The target was a copper oxidase from the bacterial family Micrococcaceae. The binder, a nanobody, was modelled against a site where helices, strands and loops meet.

Target sequence: MAWWWETEHAGFRLGFTSRAQGNLALHVGEGNDAAANRARLAARLGLATGQLRFLNQVHSAEVVDASEADPVTVHTGDAWISPDGSHPLAIMVADCLPVLLTAQRADGTPLTAAAHAGRPGLIAGILENTVAQLRRYSAVEITAWIGPGACGDCYEVPQKMHDELTGDRPALSSTTRWGTPALDLRAQAAVVLQAAGVAVVDVPGCTIEAPQLFSHRRSQRTGEPEGRLAGIITPVG

Starting nanobody: QVQLVETGGGLVQPGGSLRLSCTASGFFDSFGIQTWYRQAPGKQRELVAVIKRNGRIKNYTDSVRGRFTISRDNTKNMVYLQMNSLKPEDTAVYYCNVFIRMSWGQGTQVTVSS

The two are predicted to dock like this:
């Protein structure tokens, strides 16, 4: 029943799930166990079924504003903002980076966000867009937690892709443990957020290597069943 | 609280060299990434060089690759940027960062001019 990691910060519960919470993606795997897993997760957080909000994630740079989003529709996008911090937010990953954000206005009133930063979304600016939306709602102090994802020692990519993406992004360049071209999504996300004036907290973990976490790449390599874990941020109480 | 102090800038002729130093008071290795940025007048701050994995991985933007070298000395809590074959386009204020705080140091001015 243990999460990969969880904490409380500024009146919010933040966490990253593990395989112990089961697959959370409705479109991945056999059967309908994801709906039951989501219901159990919501209940553990003191939330009604469906109150924990998920997105139809498409690896874009699109940010959805939870205060304007119809609560019964599944919206398409790769990040949430909650301009008053009142919305329980979730994003799903299995190698892509989950990033949770808290923020405050000058008067101390809170905002929250959650972002799915896979390779395409990270390059397209999902994190910059998320921070910009928080700033449009007058955020002045922003903290981000970068959760488990594919690490730079494991996330092998073709040489052509590596060269195309890393020329202007030196933090993104890496080499696998076995000497092939790799991308370091975590380092790039940290640099992007820091450049936007965001305090960054590392919540380490490699989804490819850790058997406690879901990994799309490990599933493709070994045939193990696919699943998704979630990054979650919700008000306490 | 970490304070960042950049030193080693100055006026140099094209083709010359400078070595920049960054001192971070306190522990700076919690994320394992150290960087150098630069900001030319009227331009946005840009990442120039990164060092990570305890020095095993170093990388640079294309405009400085082959001319600049980032390094660190963990016993002295120092990060360095060796800049060779300097060009007028390298004129900027240079900043280091170690991801412990959002605030920047004062930077160190590098001016490459005849």
């Amino acid at each position: 029943m243990a999460w990969w990691w969880e904490t409380e910060h500024a009146g919010f519960r933040l966490g990253f799930t593990s395989r112990a919470q089961g697959n959370l993606a409705l479109h991945v795997g056999e059967g309908n166990d994801a709906a039951a897993n989501r219901a159990r997760l919501a209940a553990r957080l003191g939330l009604a079924t469906g109150q924990l909000r998920f997105l139809n994630q498409v690896h874009s740079a699109e940010v959805v504003d939870a205060s304007e989003a119809d609560p019964v529709t599944v919206h398409t996008g790769d990040a949430w903002i909650s301009p008053d911090g009142s919305h329980p937010l979730a994003i799903m990953v299995a190698d892509c980076l989950p990033v949770l954000l808290t923020a405050q206005r000058a008067d101390g009133t809170p905002l929250t966000a959650a972002a799915h930063a896979g390779r395409p979304g990270l390059i397209a600016g999902i994190l910059e867009n998320t921070v910009a939306q928080l700033r449009r709602y007058s955020a002045v102090e922003i903290t981000a937690w970068i959760g488990p994802g594919a690490c730079g020692d494991c996330y092998e990519v073709p040489q052509k892709m590596h060269d195309e993406l890393t020329g202007d992004r030196p933090a993104l360049s890496s080499t696998t443990r076995w000497g092939t071209p790799a991308l370091d999504l975590r380092a790039q996300a940290a640099v992007v957020l820091q450049a936007a004036g965001v305090a960054v907290v590392d919540v380490p973990g490699c989804t490819i290597e850790a058997p406690q976490l879901f990994s799309h790449r490990r599933s493709q390599r070994t045939g193990e069943p696919e699943g998704r874990l979630a990054g979650i941020i919700t008000p306490v109480g | 609280q970490v304070q960042l102090v950049e030193t080693g800038g100055g006026l140099v002729q094209p083709g010359g060299s400078l070595r920049l130093s960054c001192t971070a008071s306190g522990f700076f290795d919690s994320f394992g990434i150290q960087t150098w940025y630069r900001q030319a007048p009227g331009k946005q701050r840009e990442l120039v060089a990164v060092i990570k994995r305890n020095g095993r991985i170093k990388n640079y933007t294309d405009s400085v690759r082959g001319r600049f070298t980032i390094s660190r000395d963990n016993t002295k809590n120092m990060v360095y940027l060796q800049m060779n074959s300097l060009k007028p386009e390298d004129t900027a204020v240079y900043y280091c960062n170690v991801f412990i705080r959002m605030s920047w140091g004062q930077g160190t001015q590098v001016t490459v001019s005849s």

On the target, P170, A171, A187, A190 and V191 offered small nonpolar side chains in helices, near the polar Q194 and a strand running from A199 to D202. The acidic D184 sat in a loop. Residues are numbered sequentially along each chain, not by an antibody scheme. All structures and outcomes here are predictions, with no measured affinities behind them.

## Trial 1: F31P and R53A

The first trial paired F31P in the nanobody's CDR1 loop with R53A in CDR2. F31 had rested against target residues A190, V200, V201 and D202, while R53 had formed salt bridges with D153 and D184.

The variant was far inferior by the score, so the starting nanobody remained the working design. No reliable pose emerged. Losing an aromatic contact and a charged one together probably cost too much, though their shares could not be separated.

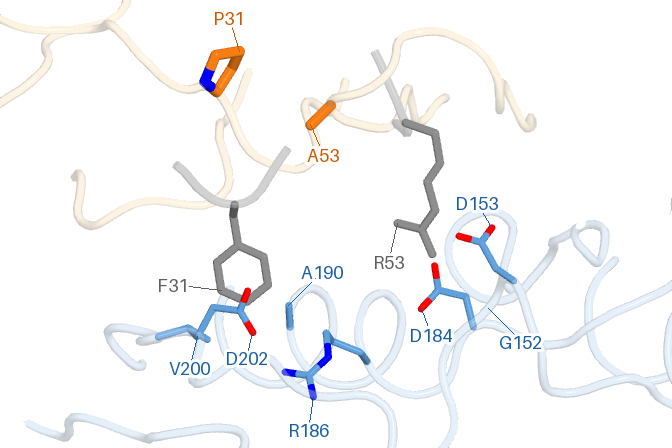
F31P and R53A laid onto the earlier pose, with old side chains in gray, new ones in orange and target residues, including D153, D184 and V200, in blue. Only one of the repeated predictions is pictured each time, with dashes for its possible hydrogen bonds; the text counts only contacts that most of the models share.

## Trial 2: F31P and R53S

F31P was next combined with R53S, again replacing the ring by the target's strand and the arginine by its aspartates.

This pair also scored as far inferior and was dropped. The model could not place it with confidence, so a small polar side chain at position 53 apparently compensated no better than alanine.

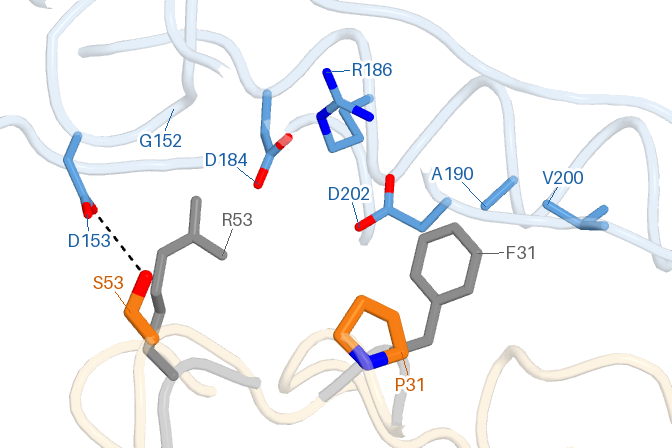
F31P and R53S, with target residues including D153, D184, A190 and V200.

## Trial 3: I33L and M102H

I33L changed a CDR1 residue lying against the target's A187, and M102H changed a CDR3 residue that touched G197, V198 and A199.

The result was superior by the score, and both edits entered the working design. L33 kept the A187 contact, H102 only grazed the target's Q194, and the binder's R53 now also leaned on D153. Leucine may have fitted better, or shedding a flexible methionine may have helped, but neither edit was tested alone.

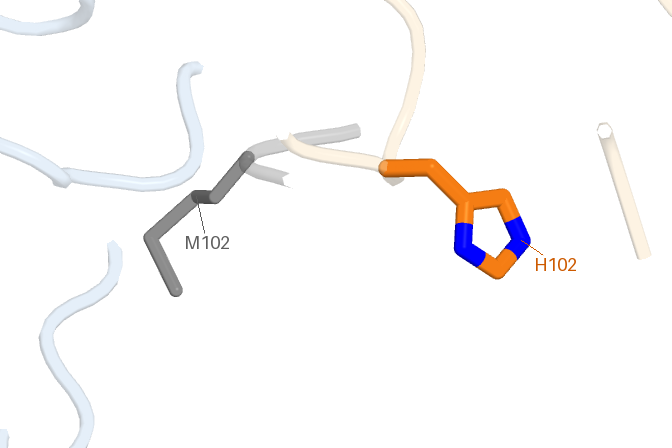
M102H, with the old binder laid onto the new pose and no target residue close enough to draw.

## Trial 4: R101A

R101A shortened a CDR3 arginine that had no consistent contact with the target.

By the score, alanine was superior, and it was kept. It made no consistent contact either, so the contacts left this gain unexplained.

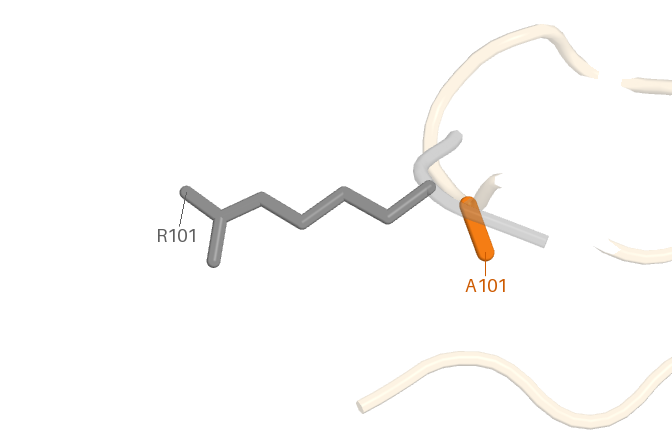
R101A, with no target residue near enough to show.

## Trial 5: K52R

K52R exchanged one positive residue for another in CDR2. The lysine had hydrogen-bonded to the target's backbone at A171 and S173 and formed a salt bridge with D184.

The score rated the variant inferior, and lysine stayed. Arginine held on to A171 and D184 but missed S173. Elsewhere, the binder's R53 lost its salt bridge to D153, and its T61 left P170. Lysine's compact tip probably suited this cluster of oxygens better than arginine's broad, flat one.

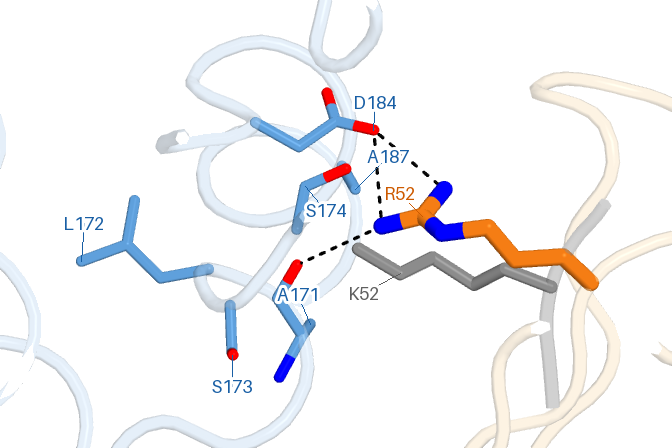
K52R among target residues including A171, S173 and D184.

## Trial 6: F31P and R53A

F31P and R53A returned, this time on the design carrying L33, A101 and H102. Here F31 touched the target's I146, A190 and V200 through D202, with a backbone hydrogen bond to D202, while R53 paired with D153.

The variant came out inferior by the score and was set aside. Neither new residue engaged the target consistently, and the nanobody shifted, drawing its V50 and T61 off the target's P170. New hydrogen bonds from the binder's Y37 and N59 apparently did not make up the difference.

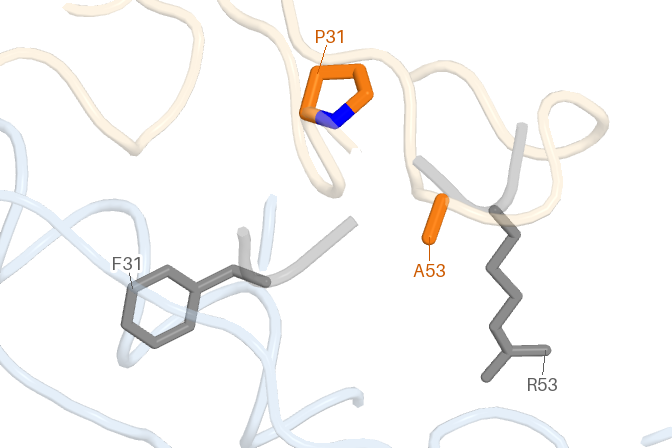
F31P and R53A, with the old binder laid onto the new pose and no target residue within drawing range.

## Trial 7: I100P

I100P put proline into CDR3 in place of an isoleucine with no lasting target contact.

Proline proved superior by the score and joined the working design. It only brushed the target's A199 and V200, but other contacts changed. The binder's F31 reached R186, its Y37 bonded to the backbone of V191, and its T35 gained a hydrogen bond to Q194 as N97 lost one. Because proline restricts the backbone, it may have held CDR3 in a favorable shape.

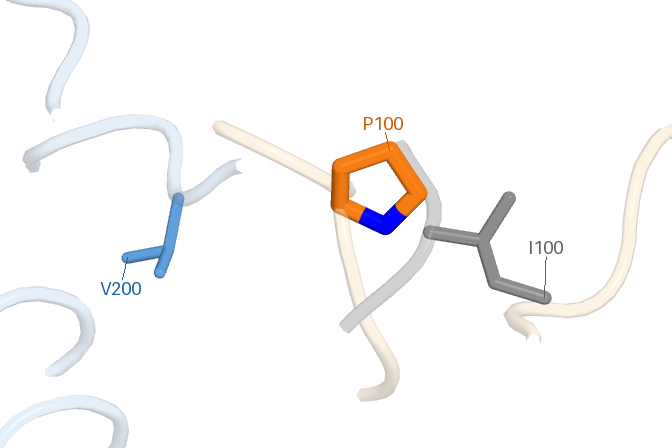
I100P beside the target's V200.

## Trial 8: V98T and F99T

V98T and F99T placed two threonines in CDR3. The backbone of V98 had hydrogen-bonded to the target's Q194, and F99 had covered A190, V191, Q194 and V200.

By the score this was far inferior, and neither edit was kept. T98 preserved the backbone bond, but T99 made only glancing contacts, and the binder's F31 lost R186, A190 and V200. The missing ring at 99 was the likelier cause, although V98T could have contributed.

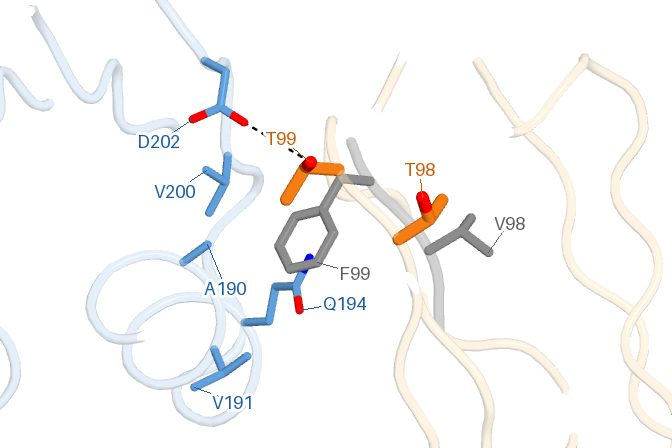
V98T and F99T, with target residues A190, V191, Q194, V200 and D202.

## Trial 9: F99Y

F99Y added a hydroxyl to the same ring, which lay across the target's A190, V191, Q194 and V200.

Tyrosine was far inferior by the score, so F99 remained. Y99 retained A190 and V200 but not V191 or Q194. The binder's F31 came away from A190 and V200, and its T35 lost the bond to Q194. The hydroxyl probably fitted poorly in a largely nonpolar patch shared by two rings.

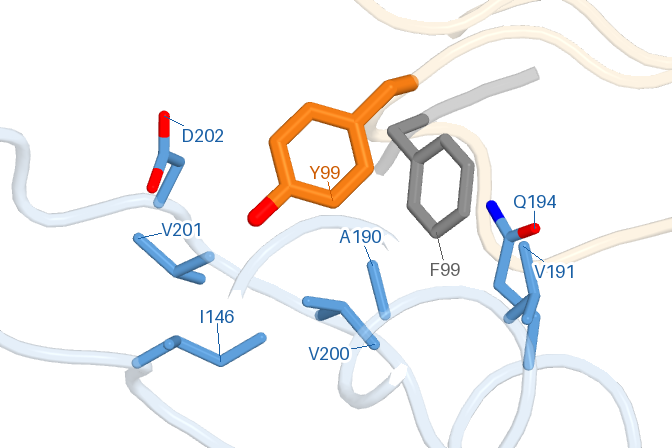
F99Y with target residues including A190, V191, Q194 and V200.

## Trial 10: G32Y

G32Y introduced a large side chain at a CDR1 glycine that had no regular partner on the target.

The score was essentially unchanged, and the working design kept glycine. Y32 lay against the target's D184 and hydrogen-bonded to it. The binder's F99 gained I146, R186 and D202, while its F31 lost R186, A190 and V200. The gains and losses may simply have cancelled.

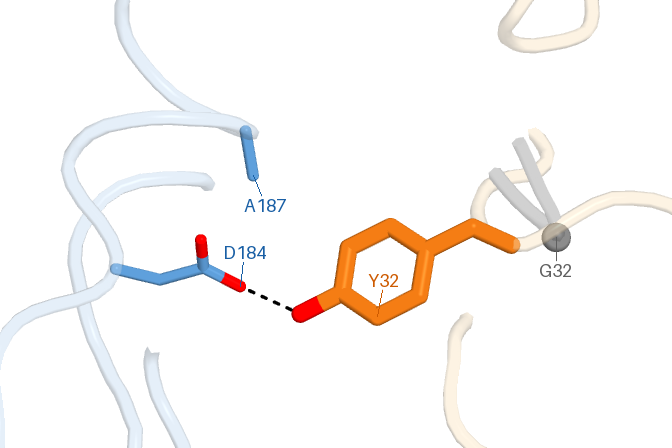
G32Y near the target's D184 and A187.

## Trial 11: F31A and K52R

F31A removed the ring that touched the target's I146, R186, A190 and V200 through D202. Alongside it, K52R replaced the lysine linking A171, S173 and D184.

The combination was far inferior by the score and was discarded. A31 had no stable contact, and R52 kept D184 but neither backbone bond. K52R alone had done less harm, which suggested that losing the ring added to the damage, though that comparison came from an earlier working design.

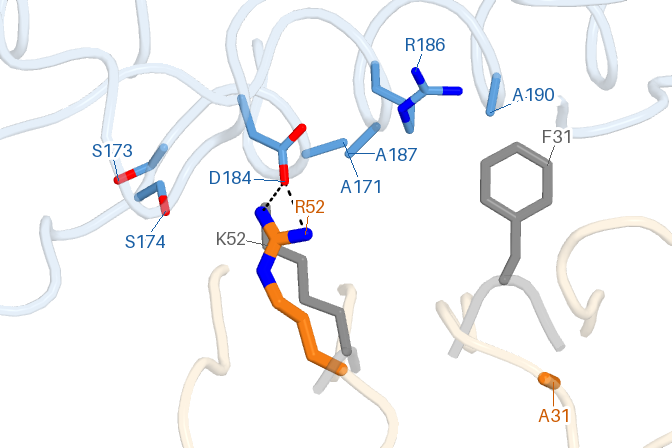
F31A and K52R, with target residues including A171, S173, D184 and A190.

## Trial 12: T35N and P100Y

T35N altered the CDR1 threonine bonded to the target's Q194, and P100Y replaced the proline that skimmed A199 and V200.

The score marked the pair as far inferior, and the working design stood. With no dependable pose, contacts could not explain why. A loss of proline's constraint was plausible, but so was a poor fit for asparagine.

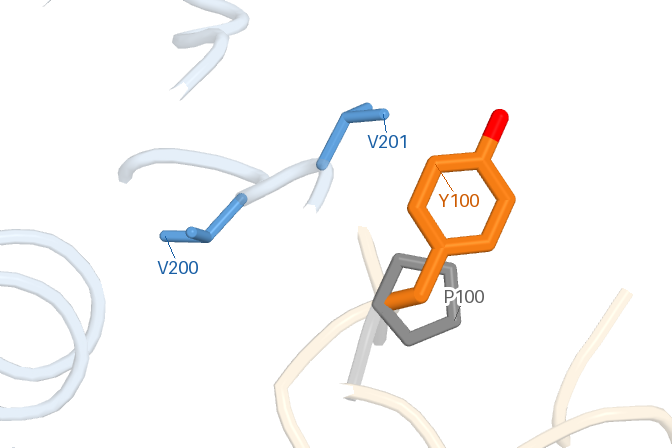
P100Y beside the target's V200 and V201.

## Trial 13: P100F

P100F changed only the proline, with its light touch on the target's A199 and V200.

Phenylalanine was far inferior by the score and was not adopted. It reached the target's D202, but the binder's F31 lost R186, A190 and V200. A bulkier, less constrained loop may have disturbed the neighboring ring.

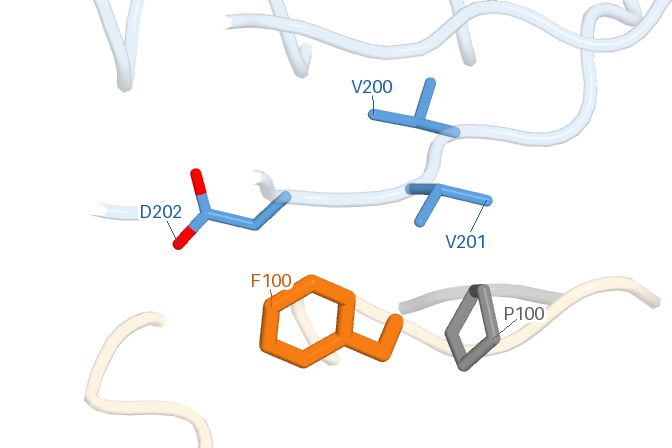
P100F with target residues V200, V201 and D202.

## Trial 14: P100S

P100S put a small polar residue at the same spot beside the target's A199 and V200.

This too was far inferior by the score, leaving proline in place. Serine made the same faint contacts, yet the binder's T35 and Y37 lost interactions with Q194, and its F99 left V200. Since both small and large replacements fared badly, backbone shape seemed a better explanation than size.

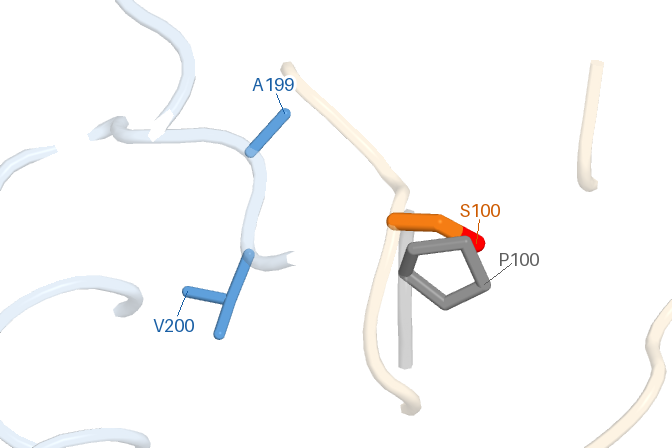
P100S next to the target's A199 and V200.

## Trial 15: T35P and I57S

T35P replaced the threonine that hydrogen-bonded to the target's Q194, and I57S changed a CDR2 residue with no persistent target contact.

Together they were superior by the score, and both were carried forward. P35 lightly touched V191 and Q194, while S57 found no regular partner. The binder's L47 and K52 settled against A171, and its N59 lost a bond to the backbone of P170. A subtle reseating may have helped, but neither edit could be credited alone.

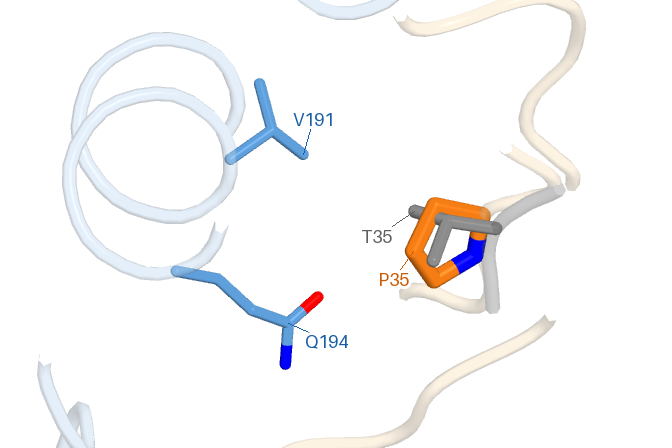
T35P near the target's V191 and Q194.

## What the predictions favored

The best design came from trial 15 and carried I33L, T35P, I57S, I100P, R101A and M102H. It was far superior to the start by the score, and its interface was predicted with confidence.

Final sequence: QVQLVETGGGLVQPGGSLRLSCTASGFFDSFGLQPWYRQAPGKQRELVAVIKRNGRSKNYTDSVRGRFTISRDNTKNMVYLQMNSLKPEDTAVYYCNVFPAHSWGQGTQVTVSS

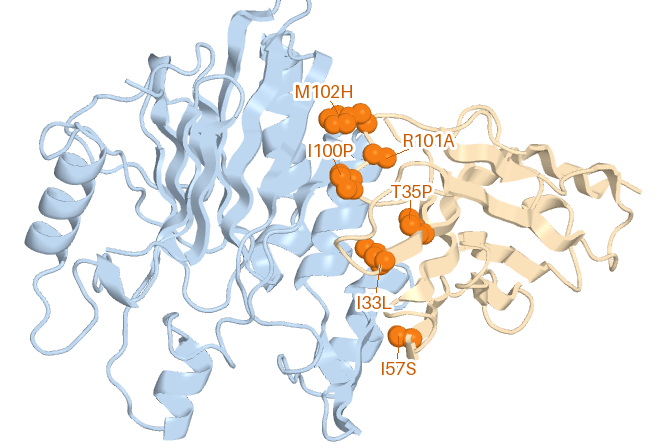
The final complex, with the target in pale blue, the binder in pale orange and side chains that differ from the start as orange spheres.

The predictions favored phenylalanines at binder positions 31 and 99, sharing the nonpolar surface around the target's A190 and V200. They preferred lysine at 52, where it could pair with D184 and bond to the target's backbone at both A171 and S173. The binder's L47, V50, N59 and T61 covered the target's P170, while its Y37, N97, W104 and V98 backbone surrounded Q194, though none of these positions was tested alone.

Away from the main contacts, proline was favored at 100, probably for loop shape, and alanine over arginine at 101. L33 with H102, and P35 with S57, were supported only as pairs. The predictions argued against removing either ring, adding a hydroxyl at 99, using arginine at 52 or replacing P100. Every gain came from adjusting the surroundings while leaving F31, K52 and F99 in place.